An arginine on one of the target's helices is the hub of this binding site, with loops from both antibody chains gathered around it. The target is a bacterial metal-sensitive transcriptional regulator, and the binder is an antibody Fv. All structures and changes in binding described here come from computation, not from measurement.

Target sequence: MNKNICHPEKIVSQLHRIEGQVRAVEKMYNEKRDVEDIIRVVMAARASLDSVTRLLVDDKVSGCYDKSKVVKKKELLKLIDVFFNIT

Starting design: VH: EVQLVESGAEVKKPGSSVKVSCKASGDSFAFYALSWVRQAPGQGLEWMGGILPIADETNYAQKFQGRVTITADESTSTAYMELSSLRSEDTAVYYCARDLNSIFALGDIAYALDVWGQGTTVTVSS VL: QSALTQPASVSGSLGQSVTISCTGSSSDVGGYGDISWYQQHPGKAPNLMIYDTKRASGVSNRFSGSKSGNTASLTISGLQAEDEADYYCSSLLYFLRYVFGGGTKLTVL

Here is the predicted structure of the unmutated complex.
């Protein structure tokens, strides 16, 4: 297992960015900002969530959440199913 | 290409306040996080606080909590840093700096301070 | 308190390579990918050189960044006189919160 590729702080930092992006969407909407700009922020927030999802999957595969540090095929297939249902 | 232009040098007495401005060129001011970083003579860089103007969200270093206020005015593309209860130890150059990426940036982004103002010298002396 | 530890000074001869380290405490820097590097000449504002091991726009390929464990490294190859400056590492601890290392003075011999 390569423990040097776990990303707990990056995941939390990205979640805080997403919080800022969502708050910005609400303020822009209430201020009647250009709807194209609002949509661009919404799309950026969605991409930030996808980044968090990829980091979570990477960390799971790397054994960051499993004391055994062995990712079983069944667990990997379950993660793949979750990813495809999101996208 | 964005530029950050700070207000001019200030000389202040202990116990007073200073308010430094940072004007951004271009039309994307509100969508970038902006930080204030100071540097005392012969010393290193010290992060003071930051703001994301469109979200009206701020964060301050623990050392400055209660003495620093960071604000932004989108209509003038200008950020402000006000430091109160000045002491001689607050003599420093005060920089504003803008994050590399806006809230529009997609995906897994890196965080860094890309564009820097020229610095504002604040001298606190009796 | 977050602390990014840099050596106070490093030196190298013209044409050689030097490496400047930036080490965090296990709780503050452990595994973070958001280390950035800044160059500062006397009397000037800092200038972004490296972010997350990538070079900033316009930065010479003589500058490279790497990371292993709790340590980030800035390597300057083909050392030139103008590389003599102060160098700072920085990390984002959480949204809207940076920390800087103490700085490293590079002397070119």
């Amino acid at each position: 297992m390569n423990k040097n590729i776990c990303h707990p702080e990056k995941i939390v930092s990205q979640l805080h960015r997403i919080e800022g992006q969502v708050r910005a969407v609400e303020k822009m909407y209430n201020e009647k900002r250009d709807v194209e700009d609002i949509i661009r922020v919404v799309m950026a927030a969605r991409a930030s969530l996808d980044s968090v999802t990829r980091l979570l999957v990477d960390d799971k595969v790397s054994g960051c959440y499993d004391k055994s540090k062995v990712v079983k095929k069944k667990e990997l297939l379950k993660l793949i199913d979750v990813f495809f249902n999101i996208t | 290409e964005v530029q950050l232009v700070e207000s001019g040098a200030e000389v202040k007495k202990p116990g007073s306040s200073v308010k430094v401005s940072c004007k951004a060129s271009g039309d994307s001011f509100a969508f970038y996080a902006l930080s204030w970083v100071r540097q005392a003579p012969g010393q290193g860089l010290e992060w003071m606080g930051g703001i994301l103007p469109i979200a009206d969200e701020t964060n301050y270093a623990q050392k400055f909590q209660g003495r620093v206020t960071i604000t932004a005015d989108e209509s003038t593309s200008t950020a402000y840093m006000e430091l109160s209860s000045l002491r001689s130890e607050d003599t420093a150059v005060y920089y504003c700096a803008r994050d590399l990426n806006s809230i529009f940036a997609l995906g897994d982004i890196a965080y860094a301070l890309d564009v820097w103002g020229q610095g504002t010298t604040v001298t606190v002396s009796s | 308190q977050s602390a990014l530890t840099q050596p106070a000074s490093v030196s190298g001869s013209l044409g050689q390579s030097v490496t400047i380290s930036c080490t965090g405490s296990s709780s503050d820097v452990g595994g973070y990918g958001d280390i950035s590097w800044y160059q500062q000449h006397p009397g000037k504002a800092p200038n972004l050189m490296i972010y997350d091991t990538k070079r900033a726009s316009g930065v010479s390929n003589r500058f490279s960044g790497s990371k292993s464990g709790n340590t980030a490294s800035l390597t300057i190859s083909g050392l030139q006189a103008e590389d003599e400056a102060d160098y700072y590492c920085s990390s984002l601890l959480y949204f809207l919160r940076y920390v800087f290392g103490g700085g490293t003075k590079l002397t070119v011999l």

Binder residues are marked HC for heavy chain or LC for light chain, and unmarked residues belong to the target. Numbering runs sequentially along each chain and follows no antibody scheme.

At the start, that arginine, Arg17, hydrogen-bonds to the backbone of HC Ser102 and HC Ala105 and lies against HC Ile109, HC Tyr111 and LC Phe95. CDR-H3 also reaches a second helix, from Arg40 to Ala47, while CDR-H1 and CDR-H2 cover a patch around Arg23, Ala24 and Met28. Each round makes one mutation in the best design so far, the incumbent, and only an improvement is carried forward.

Round 1. Does proline in place of HC Ala105 make this antibody a better binder?

Prediction: No, a worse one. The backbone of this CDR-H3 alanine hydrogen-bonds to Arg17. The proline variant cannot be placed reliably on the target, so its contacts are unknown. Proline restricts backbone geometry and may disturb the turn that meets the arginine.

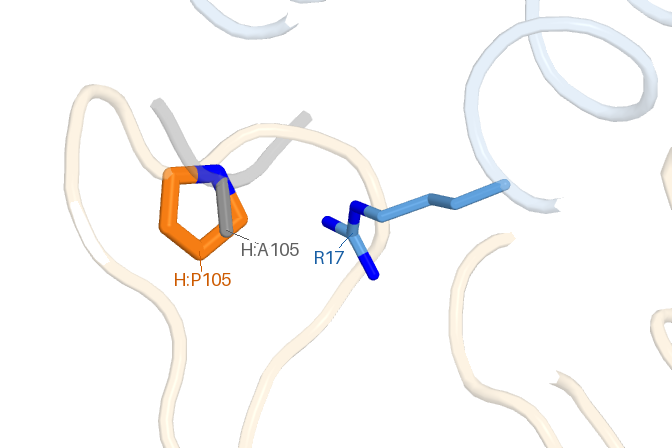
Proline (orange) replaces HC Ala105 (gray) near target Arg17 (blue). In every panel, a dashed line is a polar contact in that particular model; the description keeps to bonds found in a majority of the models.

Round 2. Is tyrosine in place of HC Ile109 predicted to strengthen or weaken binding?

Prediction: Neither; predicted binding stays about the same. Isoleucine rests on Arg17, whereas tyrosine lies against Ser51 and hydrogen-bonds to the backbone of Ala47. LC Phe95 gains a backbone hydrogen bond to Ser13, but HC Ala105 and HC Gly107 lose theirs to Arg17 and Gln14. The gains and losses plausibly cancel.

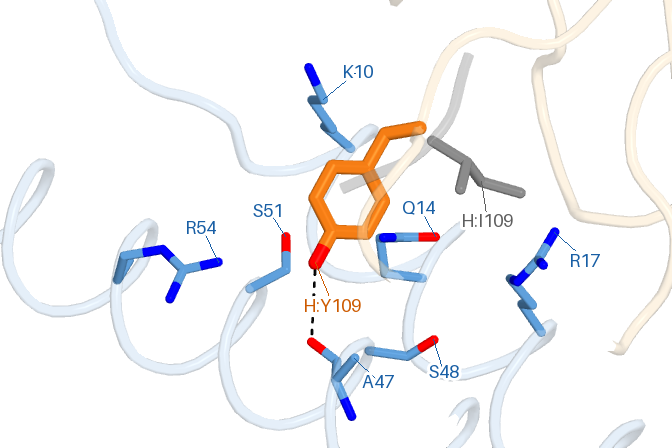
Tyrosine replaces HC Ile109, with target Arg17, Ala47 and Ser51.

Round 3. Does histidine in place of HC Asp108 hurt binding?

Prediction: No, modelled binding is essentially unchanged. This CDR-H3 aspartate forms a salt bridge with Lys10, while histidine finds no lasting partner. The backbone hydrogen bond from HC Gly107 to Gln14 also goes, which suggests that neither interaction contributes much.

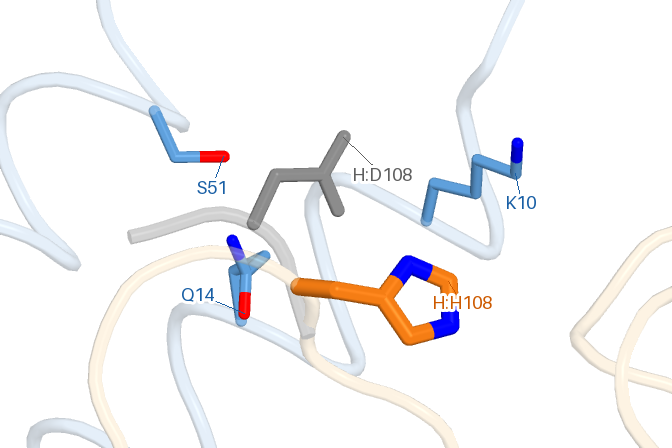
Histidine replaces HC Asp108, with target Lys10, Gln14 and Ser51.

Round 4. Is methionine in place of HC Glu57 an improvement over the incumbent?

Prediction: Yes, an improvement, and it becomes the incumbent. The CDR-H2 glutamate forms a salt bridge with Arg23, whereas methionine only grazes His16, Glu19, Gly20 and Arg23. The benefit may come through its neighbours: HC Ala55 shifts its packing from Arg23 to Gly20, and the backbones of HC Ala55 and HC Asp56 now hydrogen-bond to Arg23. Removing the charge perhaps frees the arginine to engage the loop's main chain.

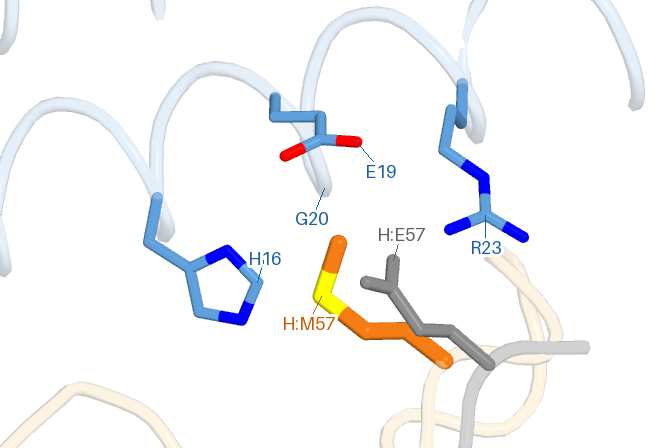
Methionine replaces HC Glu57, with target His16, Glu19, Gly20 and Arg23.

Round 5. What is the impact of glutamate in place of HC Ser102 on binding strength?

Prediction: Computed binding strength decreases. Either residue bonds to Arg17 through its backbone, so the added negative charge earns no salt bridge. Further along CDR-H3, HC Phe104 loses contact with Asp37 and HC Leu106 with Ala47. Despite new packing on Gln21 and Ala24, the longer side chain may unsettle the loop's fit against the second helix.

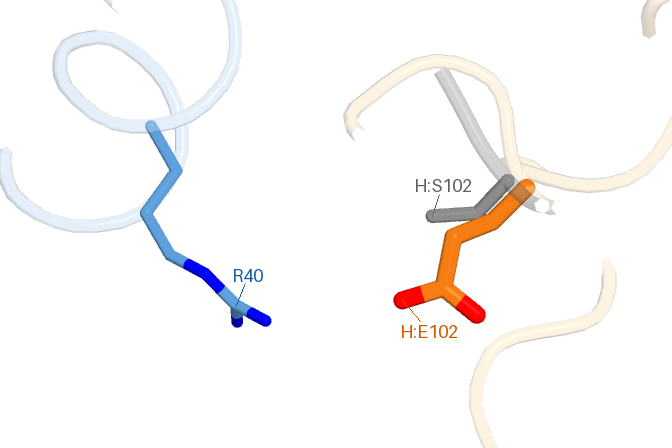
Glutamate replaces HC Ser102, with target Arg40.

Round 6. Would leucine in place of HC Phe31 be worth keeping?

Prediction: No, expected binding declines with it. The CDR-H1 phenylalanine lies against Met28, and leucine makes no consistent contact. Lys27 gains a hydrogen bond to the HC Pro53 backbone and a salt bridge with HC Glu74, but these do not compensate. Aromatic rings pair well with methionine, and leucine probably lacks the reach.

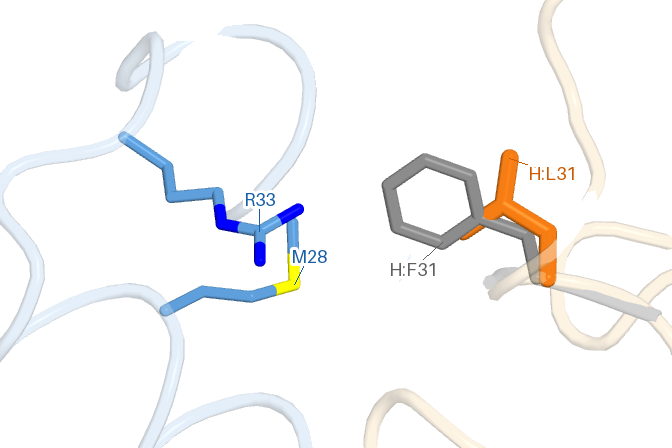
Leucine replaces HC Phe31, with target Met28 and Arg33.

Round 7. Does aspartate in place of HC Ile54 make a better binder?

Prediction: No, a worse one. This CDR-H2 isoleucine covers Ala24 and Met28. Aspartate gives up that packing for a salt bridge with Arg33, while the framework residue HC Glu74 switches from Arg33 to Lys27. A charged group seems a poor exchange for nonpolar cover on this patch.

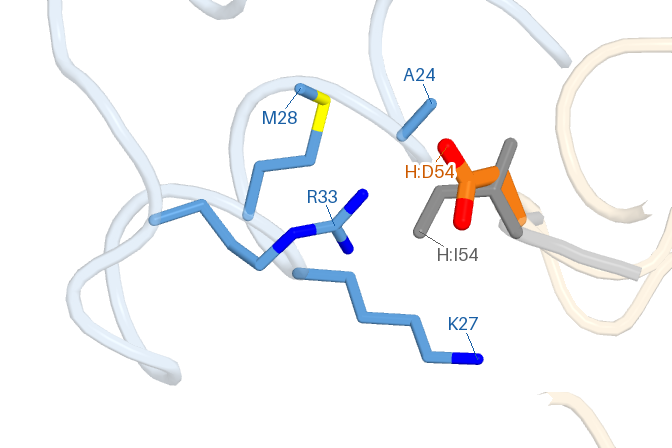
Aspartate replaces HC Ile54, with target Ala24, Lys27, Met28 and Arg33.

Round 8. Is glutamine in place of HC Asp56 predicted to strengthen or weaken binding?

Prediction: It is predicted to weaken it. The aspartate's backbone hydrogen-bonds to Arg23, whereas glutamine lies against Glu31 and the antibody shifts on the target. New packing forms on Arg23 and Ala24, but HC Phe31 leaves Met28, HC Ile54 leaves Ala24 and HC Ala55 leaves Gly20. Aspartate may help hold CDR-H2 in a shape that fits.

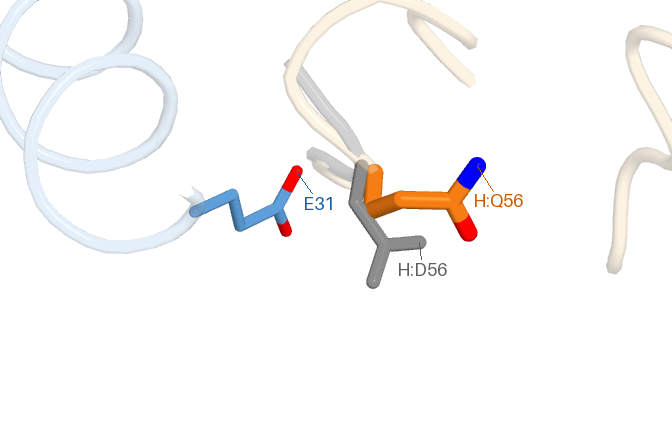
Glutamine replaces HC Asp56 near target Glu31, with the old binder overlaid on the new pose.

Round 9. Does valine in place of HC Ile109 hurt binding?

Prediction: No, computed binding is essentially unchanged. Both branched, nonpolar side chains rest on Arg17, so isoleucine's extra carbon appears to add little. The incumbent stays.

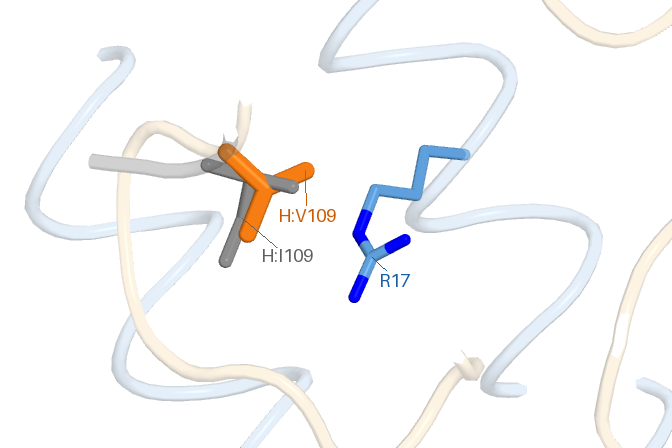
Valine replaces HC Ile109, with target Arg17.

Round 10. Is tyrosine in place of HC Leu52 an improvement over the incumbent?

Prediction: No, it is on par. The CDR-H2 leucine sits against Gly20, while tyrosine only brushes Arg17. HC Ile103 gains packing on Gln21 and Ala24, and the HC Pro53 backbone bonds to Lys27, but HC Phe31 loses Met28. The trade appears to be even.

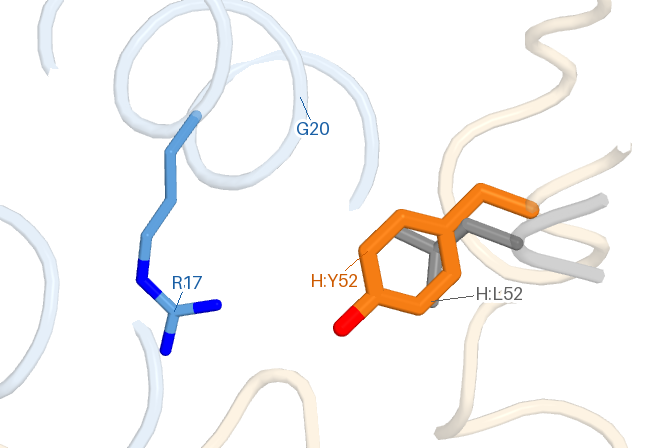
Tyrosine replaces HC Leu52, with target Arg17 and Gly20.

Round 11. How does arginine in place of LC Ser27 affect binding strength?

Prediction: Modelled binding strength is about the same. The CDR-L1 serine has no stable contact with the target. Arginine reaches Glu9 and lies against it without forming a salt bridge. Such a touch from a flexible side chain at the rim is probably worth little.

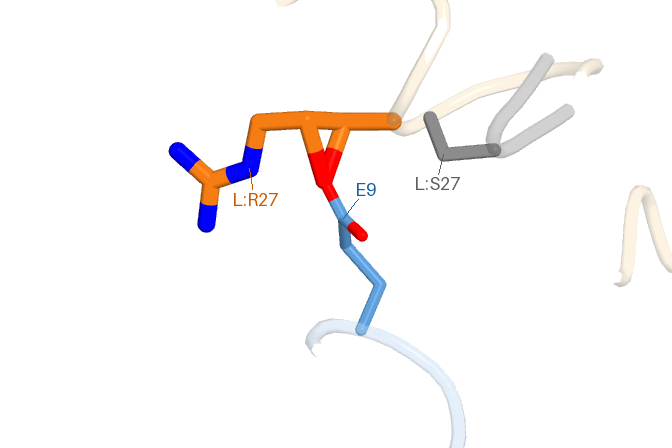
Arginine replaces LC Ser27, with target Glu9.

Round 12. Would phenylalanine in place of LC Tyr94 be worth keeping?

Prediction: Not especially; expected binding barely changes. The CDR-L3 tyrosine contacts Val12 and His16, and phenylalanine contacts Ser13 and His16. A ring stays against the histidine either way, and the hydroxyl seems dispensable in this design.

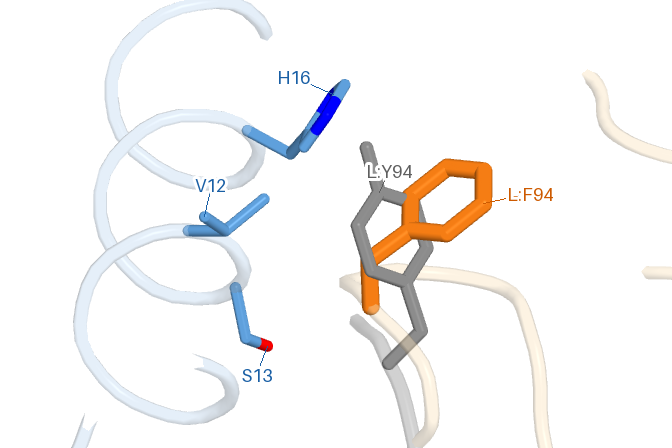
Phenylalanine replaces LC Tyr94, with target Val12, Ser13 and His16.

Round 13. Does glutamine in place of LC Gly31 make a better binder?

Prediction: No, it is hardly different. The CDR-L1 glycine makes no persistent contact, and glutamine merely skims Cys6 and Glu9, probably burying too little surface to matter. A new hydrogen bond between HC Asp108 and Ser51 brings no evident benefit.

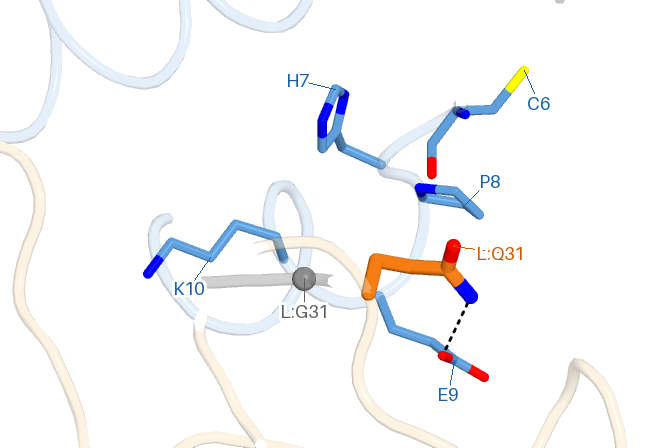
Glutamine replaces LC Gly31, with target Cys6 through Lys10.

Round 14. Is tryptophan in place of HC Ala55 predicted to strengthen or weaken binding?

Prediction: It is predicted to weaken it greatly. Alanine fits against Gly20 and bonds to Arg23 through its backbone. Tryptophan spreads over Gly20, Arg23, Ala24 and Lys27 and hydrogen-bonds to the Gly20 backbone, yet both HC position 55 and HC Asp56 lose their backbone bonds to Arg23. Glycine leaves a shallow hollow on a helix, and the bulky ring probably keeps the loop from settling into it.

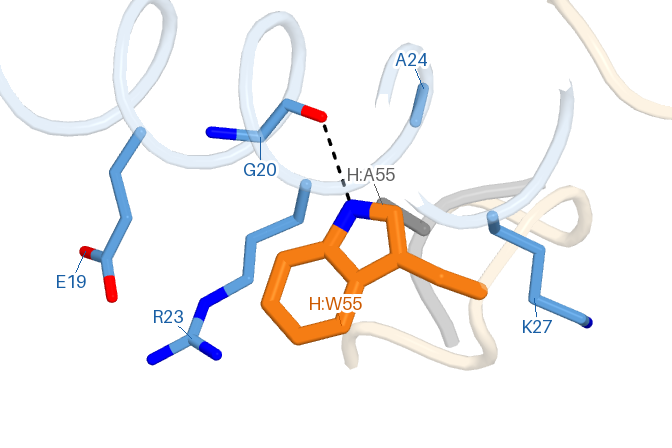
Tryptophan replaces HC Ala55, with target Gly20, Arg23, Ala24 and Lys27.

Round 15. Does glutamate in place of HC Asp108 hurt binding?

Prediction: No, modelled binding is essentially unchanged. In this incumbent the aspartate only grazes Ser51, while the longer glutamate forms a salt bridge with Lys10. Gaining the bridge matters as little as losing it does in round 3, perhaps because water competes for both charges.

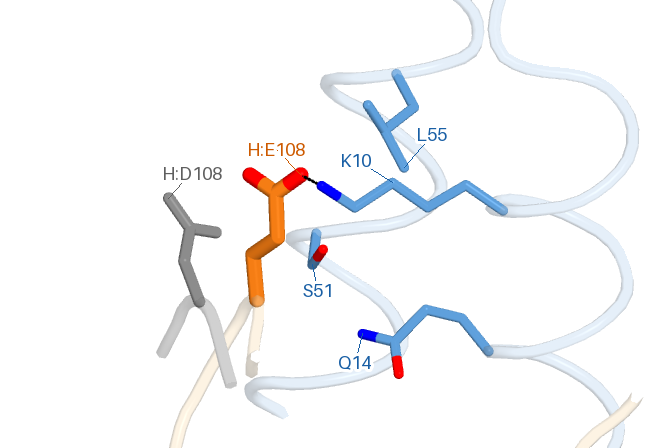
Glutamate replaces HC Asp108, with target Lys10, Gln14 and Ser51.

Round 16. Is methionine in place of HC Ile54 an improvement over the incumbent?

Prediction: Yes, an improvement, and it is carried forward alongside HC Met57. Methionine retains isoleucine's contacts with Ala24 and Met28 and extends to Lys27 and Arg33. Its flexible, nonpolar chain likely suits both the patch and the hydrocarbon stems of those basic residues. Hydrogen bonds also form from HC Pro53 to Lys27 and from HC Asp108 to Ser51, but each appears in other variants that bring no gain.

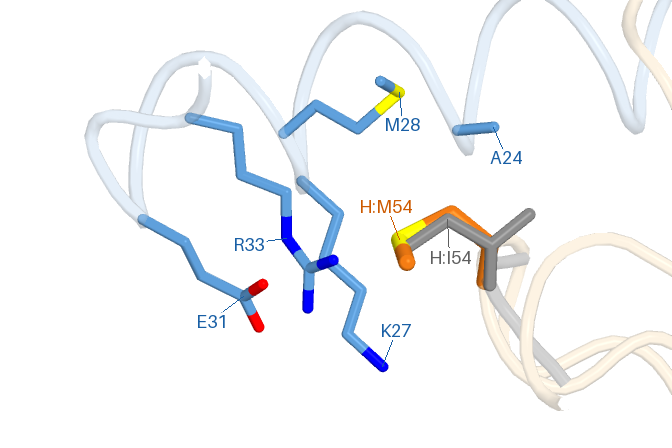
Methionine replaces HC Ile54, with target Ala24, Lys27, Met28 and Arg33.

Round 17. What does proline in place of HC Leu106 do to binding strength?

Prediction: Computed binding strength increases, and this variant becomes the incumbent. Leucine touches Ala44 and Ala47, and proline only Ala44. Around it, HC Gly107 gains a backbone hydrogen bond to Ser48, HC Asp108 trades Ser51 for a salt bridge with Lys10, and HC Tyr111 loses its hydrogen bond to Gln14. Proline may stiffen CDR-H3 in a shape that suits the second helix.

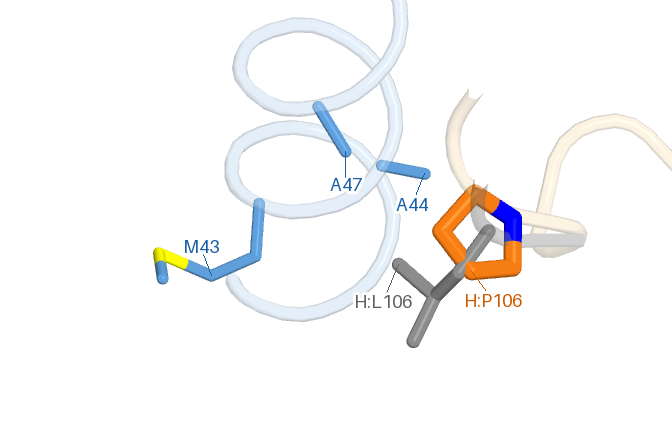
Proline replaces HC Leu106, with target Met43, Ala44 and Ala47.

Round 18. Would glutamine in place of HC Ala55 be worth keeping?

Prediction: No, expected binding declines sharply. Glutamine keeps alanine's contact with Gly20 and its backbone bond to Arg23, so its own contacts do not explain the drop. However, HC Asp56 loses its backbone bond to Arg23 and its packing on Lys27, and HC Met57 leaves Glu19. As with tryptophan, a larger side chain seems to displace the neighbouring part of the loop.

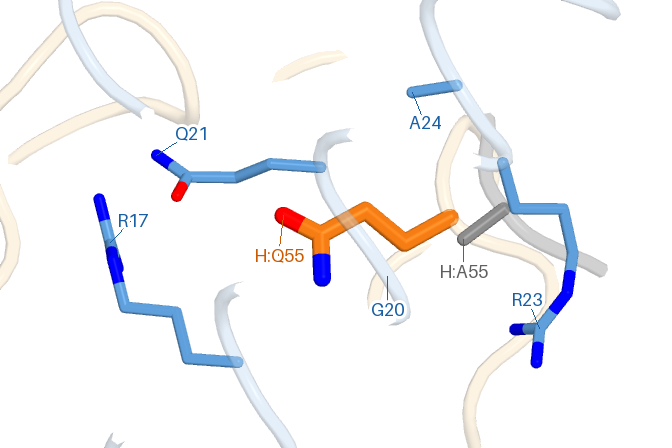
Glutamine replaces HC Ala55, with target Gly20, Arg23 and Ala24.

The best design overall comes from round 17, with methionine in place of both HC Ile54 and HC Glu57 and proline in place of HC Leu106. It is predicted to bind far better than the starting design, and its interface is modelled with confidence.

Final design: VH: EVQLVESGAEVKKPGSSVKVSCKASGDSFAFYALSWVRQAPGQGLEWMGGILPMADMTNYAQKFQGRVTITADESTSTAYMELSSLRSEDTAVYYCARDLNSIFAPGDIAYALDVWGQGTTVTVSS VL: QSALTQPASVSGSLGQSVTISCTGSSSDVGGYGDISWYQQHPGKAPNLMIYDTKRASGVSNRFSGSKSGNTASLTISGLQAEDEADYYCSSLLYFLRYVFGGGTKLTVL

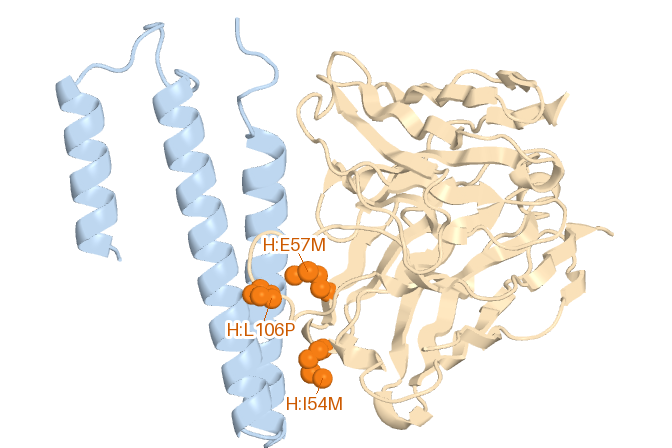
The final complex shows the target in pale blue, the binder in pale orange and the side chains that differ from the start as orange spheres.

The predictions favor a binder that lays CDR-H2 closely along the helix from Gly20 to Met28. That means a small alanine at HC 55 and aspartate at HC 56, both offering their backbones to Arg23, with methionine preferred to glutamate at HC 57. The Ala24 and Met28 patch is best served by a long nonpolar side chain at HC 54 and an aromatic ring at HC 31.

In CDR-H3, they favor serine at HC 102 and alanine at HC 105 presenting backbone to Arg17, and proline at HC 106 against Ala44. HC Ile103 and HC Phe104 cover Val41, and HC Tyr111 and LC Phe95 flank Arg17, though no round tests these residues. HC 52, 108 and 109 and LC 27, 31 and 94 tolerate the mutations tried without gaining from them.

The predictions argue most strongly against bulk at HC 55, and also against negative charge at HC 54 or HC 102, proline at HC 105, glutamine at HC 56 and leucine at HC 31. On this surface they reward close backbone fit and well-placed nonpolar packing more than added salt bridges.